A patch of protein surface that mixes greasy side chains with charges of both signs sets a binder two tasks at once: it must cover the hydrophobic groups, and it must leave nearby polar groups with a partner or with access to water. That was the problem for an antibody Fv directed at arginine--tRNA ligase from Eubacteriales. Every structure and outcome described here was computed, and none rests on a binding measurement.

The target, possibly a single domain of the enzyme: MKTPGKVKLFLLTEKEETDLIGMLAAFPEEIRTAALTYDPSRITRYAIDLASCFHKFYNAHRVNCEDHALRDARVVLCNCVRIVIQNALTVLSVTAPERM

The starting Fv: VH: DVQLQESGPSLVKPSQTLSLTCSVTGDSSTSGNVSWIRKFPGNRLEYMGYVYVGGPTNYNPSLKSRISITRDTSKNQYYLDLNSVTTEDTATYYCANQGYKYWGQGTLVTVSA VL: DIVLTQSPATLSVTPGNSVSLSCRASQSVDISVHWYQQKSHESPRLLIKYTKTSLSGIPSRFSGSGSGTDFTLSINSVETEDFGMYFCQQVSELPLTFGGGTKLEIK

Predicted structure:
Amino acid sequence: MKTPGKVKLFLLTEKEETDLIGMLAAFPEEIRTAALTYDPSRITRYAIDLASCFHKFYNAHRVNCEDHALRDARVVLCNCVRIVIQNALTVLSVTAPERM
Amino acid sequence: DVQLQESGPSLVKPSQTLSLTCSVTGDSSTSGNVSWIRKFPGNRLEYMGYVYVGGPTNYNPSLKSRISITRDTSKNQYYLDLNSVTTEDTATYYCANQGYKYWGQGTLVTVSA
Amino acid sequence: DIVLTQSPATLSVTPGNSVSLSCRASQSVDISVHWYQQKSHESPRLLIKYTKTSLSGIPSRFSGSGSGTDFTLSINSVETEDFGMYFCQQVSELPLTFGGGTKLEIK
């Protein structure tokens, strides 16, 4: 049982962590730009780049580290990445061309 | 490799706003996390605040509403504004990045009439 | 705010001897303590993060230990380049806070 407001996200200060967070924060603007320019391929590129950024993080750092607060923050980060990728794929499925 | 450099005035009059810039070079495209720290005469270090990747800020409550930290990601620059300074704000000001792994060289700011 | 009390304030040592620097927190910070060295006219240098994890390039004679409220930086066989100020920092709670420092000086 955990309280989301008690996770100390400010502990995420490694390069691979802040790169991921920057990608996550950019998602709403990527959606807006893709919609304004009628270019869903931007969302595809974003999802690939986010997955790549996640692999860099996962290869560089242990999510299950000794510091409990850092570990909890890293778990939240991982979950946020998963959710955003799912949302990006959902947007792509809604906007996918109806090719006939 | 990341390099940080503080710049701004070395002398500020009481009641004015202290404005400093942190310029970040090197592996700059990937991180928007900059903290400001100051060192008072007598070797006391104080965390002032940060701007985190994505834009959120945190400020030391001891600075109340006097502090503002902003950024320009296109220039990879980070700005500290400290309002209504007094002589007690005389300190060496540092910016730091990436969990305090990288620090600027510091800039001494004297607040004097 | 979490108060970090460093002791002693000044530690005089002959090069070659080993020393331990203490940092005590006013409440538990788990293992969320960093250690810094600052020499005259230089910026702080991060030595150890999360109590015992050394940064790349830090000499092996530096080590950290502790948990909860009581933390120690150990310097085995002090070298002349090690003299200067040492600070602990807690990163468990905002605002982040630093200890008052220990000055390591030649005896």

Binder residues are marked HC (heavy chain) or LC (light chain), and unmarked residues belong to the target. Numbering is sequential along each chain and follows no antibody scheme.

At the start, HC Y50 and LC L94 lay against F10, while HC Y52 and HC V53 covered I21. Salt bridges joined HC D27 to K15, LC K49 to E14, LC K52 to E66 and LC E93 to K8. Each mutant was built on, and compared with, the best design so far, called the template.

## Mutant 1: HC 98, LC 32

HC Q98Y/LC S32L was predicted to boost binding. The tyrosine rested on K15 as the glutamine had, offering a broader surface to the lysine's carbon chain. The leucine gave up serine's hydrogen bond to D67 and instead lay against L11 and D67. Added nonpolar contact may have outweighed the loss of packing between HC Y50 and F10 and between LC Y50 and D67. Both swaps entered the template.

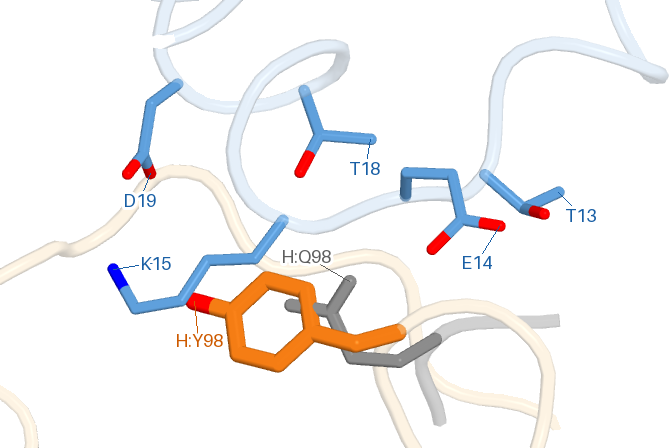
HC Q98Y near T13, E14 and K15, with the old side chain in gray, the new one in orange and target residues in blue. These views use one predicted model apiece and draw its polar contacts as dashes; only those that persist from model to model count as bonds in the text.

## Mutant 2: HC 54, LC 31

HC G54L/LC I31T was predicted to bind more tightly, and became the template. The glycine had made no lasting contact, whereas leucine reached the hydrophobic helix residues I21 and A25. LC I31 had leaned on the acidic E66 and D67; threonine hydrogen-bonded to D67 through both backbone and side chain. Each swap suited its surroundings, so either could have contributed.

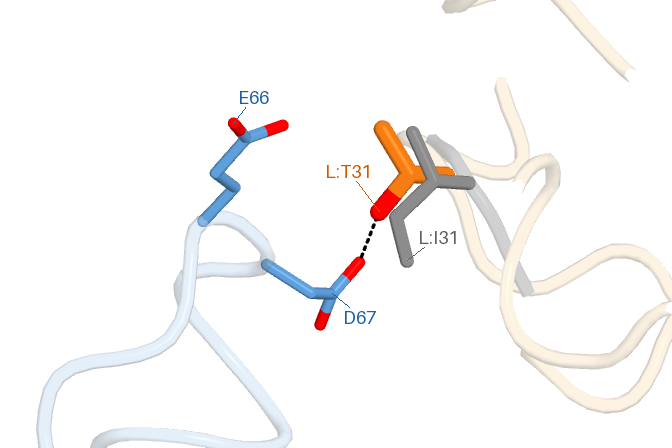
LC I31T beside E66 and D67.

## Mutant 3: HC 50 and 98, LC 91

HC Y50F/HC Y98P/LC V91I was a poorer predicted binder and was dropped. Proline touched T13 in place of K15, while HC S31 and HC V53 lost their hold on T18 and HC Y52 its packing on L12. The other two swapped positions only grazed the target, before and after. Uncovering K15 was a plausible cause, though not an isolated one.

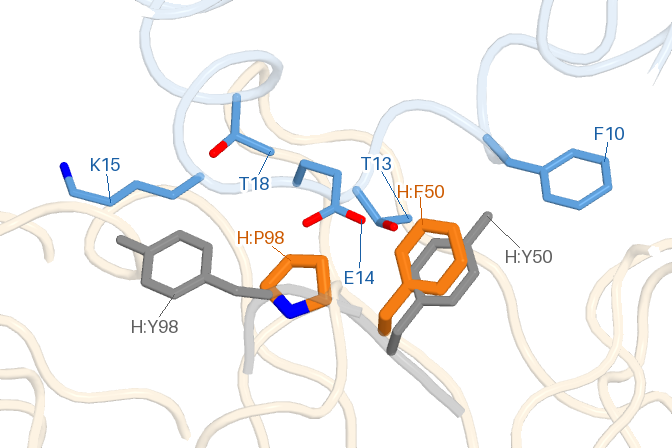
HC Y98P and HC Y50F with F10, T13 and K15.

## Mutant 4: HC 98, LC 30

HC Y98Q/LC D30G left predicted binding about the same, so the template stood. The restored glutamine still lay on K15. Glycine removed a negative charge close to D67, but also the packing there, and HC S31 lost its backbone hydrogen bond to T18. Gains and losses may have cancelled, or all may have been small.

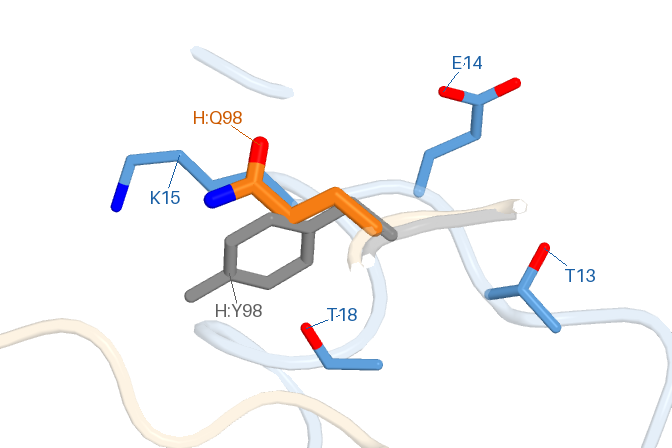
HC Y98Q among T13, E14, K15 and T18.

## Mutant 5: HC 31 and 53

HC S31T/HC V53G was computed to be unfavorable and was not kept. The serine's backbone had hydrogen-bonded to T18; threonine bonded to that residue's backbone and also touched G22. Glycine, however, gave up the valine's contacts with T18 and I21. Proline later shed the same contacts without a net cost, so their loss alone was an incomplete explanation.

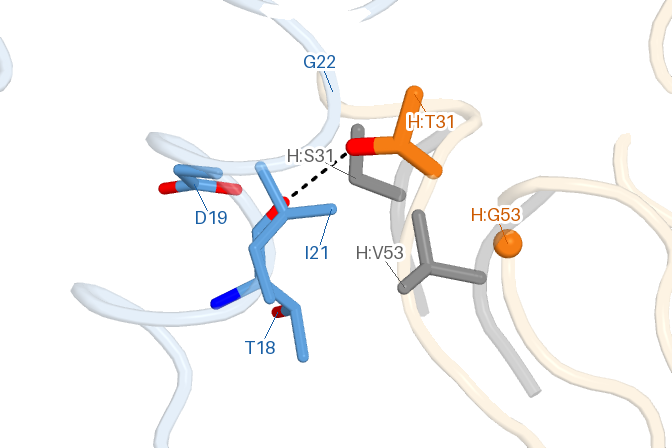
HC S31T and HC V53G facing T18, D19, I21 and G22.

## Mutant 6: LC 31 and 50

LC T31D/LC Y50L was predicted to destabilize the complex, and the template was retained. Aspartate replaced the hydrogen bonds to D67 with a like charge beside it. Leucine could not reproduce the tyrosine's hydrogen bond to E14 and scarcely reached L70. HC G99 also lost its backbone bond to T13. Both swaps took a hydrogen-bond donor away from an acidic residue, and either could have done harm.

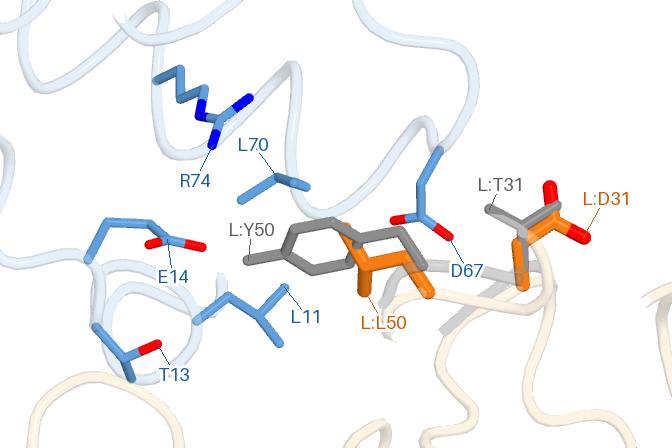
LC Y50L and LC T31D with E14, D67 and L70.

## Mutant 7: HC 99, LC 94

HC G99S/LC L94V was predicted to diminish binding sharply and was discarded. In the template, the glycine had paired backbone to backbone with T13, and the leucine had covered F10. The mutant could not be placed reliably on the target, so its contacts were unknown. A side chain may have obstructed the close backbone approach, or the shorter valine may have fallen short of F10.

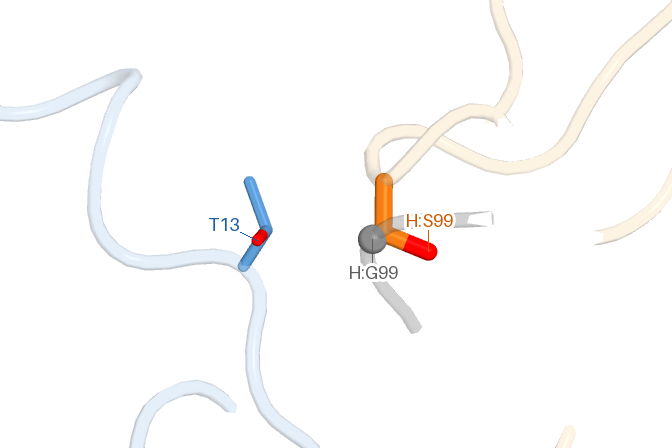
HC G99S next to T13.

## Mutant 8: HC 52, LC 50

HC Y52F/LC Y50Q was predicted to bind far more weakly and was set aside. Lacking the hydroxyl, phenylalanine lost the hydrogen bonds to the L9 and L12 backbones and kept only the I21 contact. Glutamine lost the bond to E14 and most contact with L70, and elsewhere the salt bridge from HC D27 to K15 opened. Together with mutant 6, this suggested that LC Y50 mattered, its hydroxyl serving a charged neighbour and its ring a greasy one.

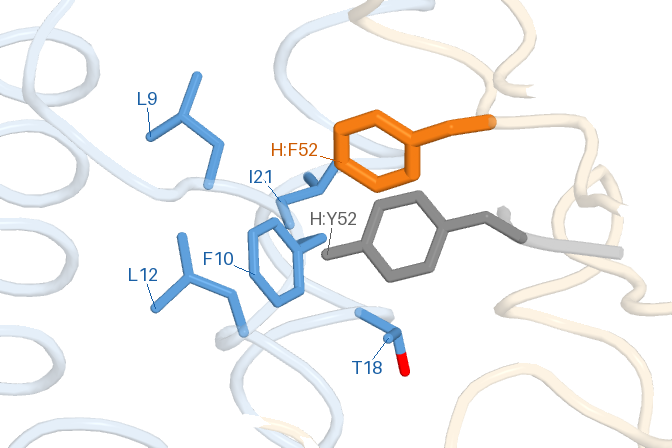
HC Y52F near L9, L12, T18 and I21.

## Mutant 9: HC 33, LC 91 and 96

HC N33Q/LC V91I/LC L96A was a better predicted binder, and all three swaps were carried forward. The asparagine had hydrogen-bonded to the T13 backbone and touched T18; glutamine simply lay against T13. LC 91 still only brushed F10 and L11, LC 96 stayed out of regular contact, and HC S31 lost its bond to T18. These contacts did not explain the gain.

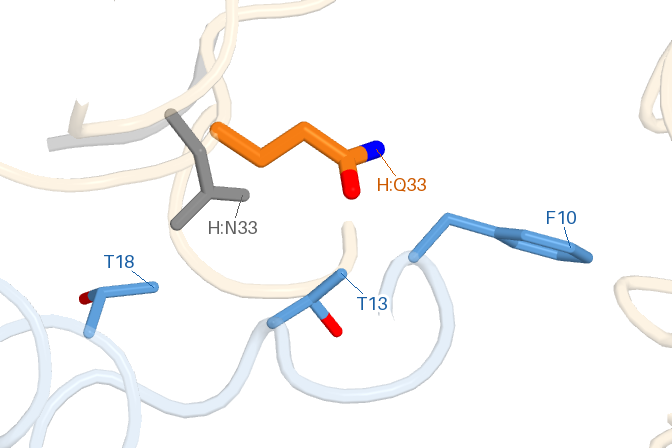
HC N33Q with F10, T13 and T18.

## Mutant 10: HC 52, LC 32

HC Y52Q/LC L32M was predicted to diminish binding, leaving the template in place. Glutamine abandoned the tyrosine's hydrogen bond to L12 and its packing on L12 and I21. Methionine kept the leucine's contacts with L11 and D67 and extended to L70. That extra reach brought no net benefit, perhaps because a flexible side chain pays more to be held still.

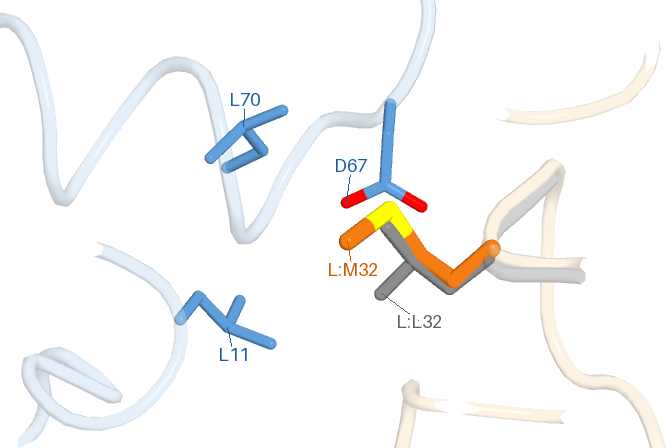
LC L32M beside L11, D67 and L70.

## Mutant 11: HC 33 and 52, LC 92

The triple swap HC Q33S/HC Y52L/LC S92L was computed to be unfavorable and went no further. Serine withdrew from T13, and the HC leucine from L12 and I21, while LC 92 kept its backbone bond to K8. HC Y98 shifted toward F10 and T13, K15 lost both that ring and HC D27, and HC L54 left I21. This broad loosening along the helix probably outweighed the new contacts.

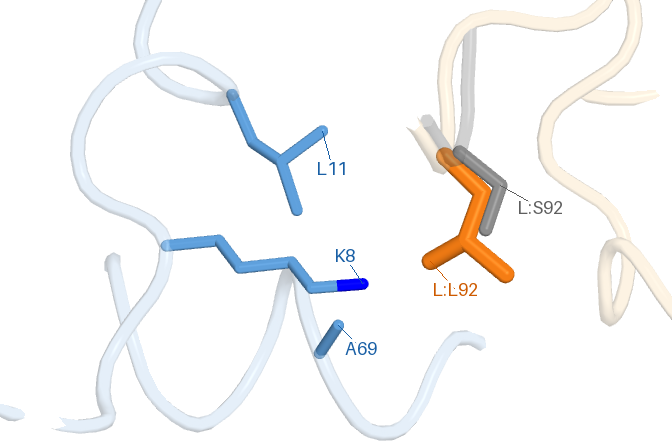
LC S92L near K8, L11 and A69.

## Mutant 12: HC 27 and 50, LC 92

HC D27N/HC Y50R/LC S92I was predicted to bind more weakly and was not adopted. Neutral asparagine could not keep the salt bridge to K15. Arginine, like the tyrosine before it, only skimmed the target, and isoleucine preserved the backbone bond to K8. HC Y52 lost its bond to L12 but reached F10. The missing ion pair, or an unpaired charge near hydrophobic F10, could have been responsible.

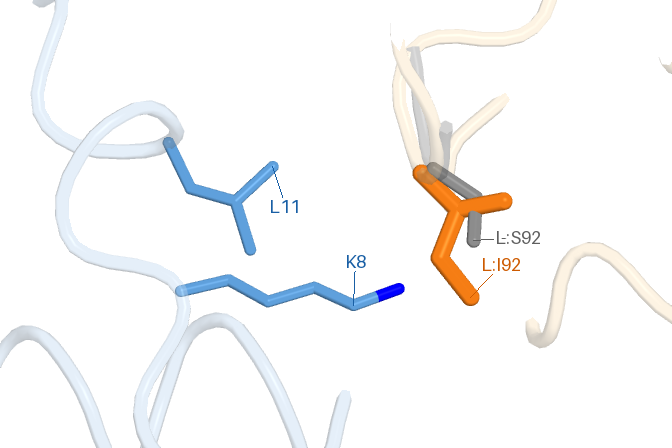
LC S92I beside K8 and L11.

## Mutant 13: HC 53, LC 91

HC V53P/LC I91R was computed to be roughly neutral, and the template stayed. Proline lost the valine's packing on T18 and I21. Arginine remained at the fringe of F10 and L11 and now brushed T13, which lost its backbone bond to HC G99. Neither that bond nor the valine's packing appeared indispensable in this setting.

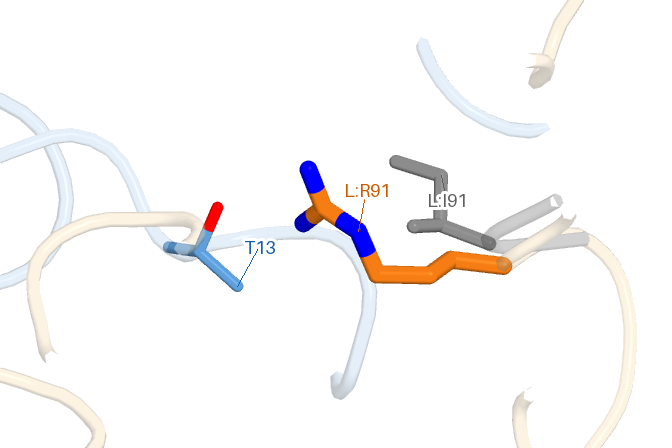
LC I91R next to T13.

## Mutant 14: HC 52, LC 31

With HC Y52T/LC T31S, predicted binding was essentially unchanged, and neither swap was kept. Threonine made none of the tyrosine's contacts with L12 and I21, and serine held D67 through its backbone alone. The tyrosine thus seemed less important than its contacts implied, which shifted suspicion in mutants 8, 10 and 11 toward the accompanying swaps.

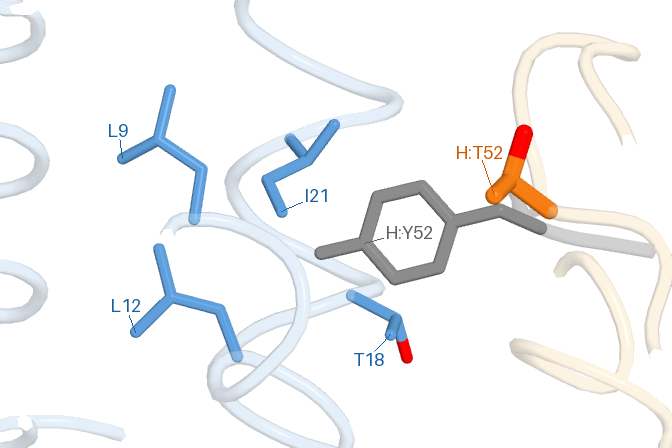
HC Y52T facing L9, L12, T18 and I21.

## Mutant 15: HC 29, 52 and 56

HC S29I/HC Y52N/HC P56E was predicted to stabilize the complex and became the template. Isoleucine dropped the serine's hydrogen bond to D19, which HC T30 took over. Asparagine gave up the contacts with L12 and I21, HC 56 had no regular partner before or after, and HC L54 slipped off A25. The contacts did not account for the gain; a change in the loops' preferred shapes was one possibility.

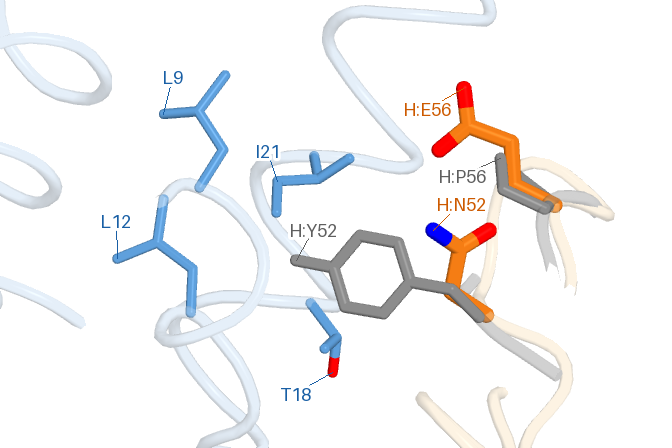
HC Y52N and HC P56E with L9, L12, T18 and I21.

## Mutant 16: HC 54, LC 32

HC L54K/LC L32F was a far poorer predicted binder and was rejected. Lysine still lay on I21 but brought a charge to a hydrophobic spot. Phenylalanine added A69 and L70 to the leucine's contacts with L11 and D67, while neighbouring LC T31 lost its backbone bond to D67. Crowding by the ring, the cost of stripping water from the lysine, or both may have been to blame.

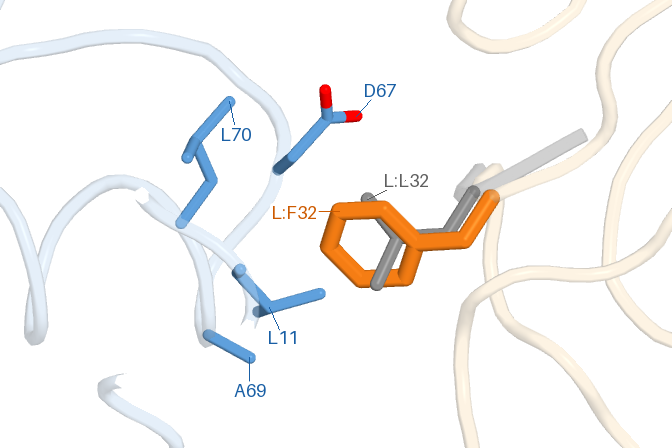
LC L32F among L11, D67, A69 and L70.

## The resulting design

The best design overall was mutant 15, predicted to bind far more tightly than the start. It carried HC S29I/N33Q/Y52N/G54L/P56E/Q98Y and LC I31T/S32L/V91I/L96A, and its interface was modelled with confidence.

Its sequence: VH: DVQLQESGPSLVKPSQTLSLTCSVTGDSITSGQVSWIRKFPGNRLEYMGYVNVLGETNYNPSLKSRISITRDTSKNQYYLDLNSVTTEDTATYYCANYGYKYWGQGTLVTVSA VL: DIVLTQSPATLSVTPGNSVSLSCRASQSVDTLVHWYQQKSHESPRLLIKYTKTSLSGIPSRFSGSGSGTDFTLSINSVETEDFGMYFCQQISELPATFGGGTKLEIK

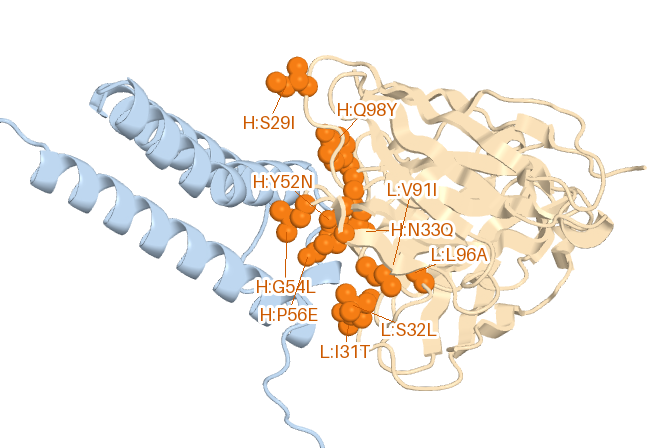
The whole final complex, with the target in pale blue, the binder in pale orange and side chains that differ from the start as orange spheres.

## What this target asked of a binder

Because swaps always came in groups, preferences at single positions remained inferences. Over the hydrophobic spots, the predictions favored medium-sized aliphatic side chains: leucine at HC 54, beside valine at HC 53, on I21; leucine at LC 32 on L11; and leucine at LC 94 on F10. Tyrosine suited LC 50, where it served both E14 and L70. HC 98 did best with a side chain long enough to lie along K15, such as tyrosine or glutamine, and glycine at HC 99 let the backbone meet T13.

Around the charged residues, the predictions favored small hydroxyl side chains, with LC T31 at D67, HC T30 at D19 and LC S92 at K8. Opposite charges completed the interface, with LC K49 at E14, LC K52 at E66 and LC E93 at K8, although these three were never varied. HC 52 could be small and polar and needed no direct contact.

The changes to avoid were those seen in poorer predicted binders: an acid at LC 31 facing D67, a positive charge at HC 54 or HC 50, methionine or phenylalanine at LC 32, proline at HC 98, glycine at HC 53, removal of the LC 50 tyrosine, and enlarging HC 99 while shortening LC 94. Matching each side chain to the chemistry in front of it was a better guide to predicted binding than adding contacts.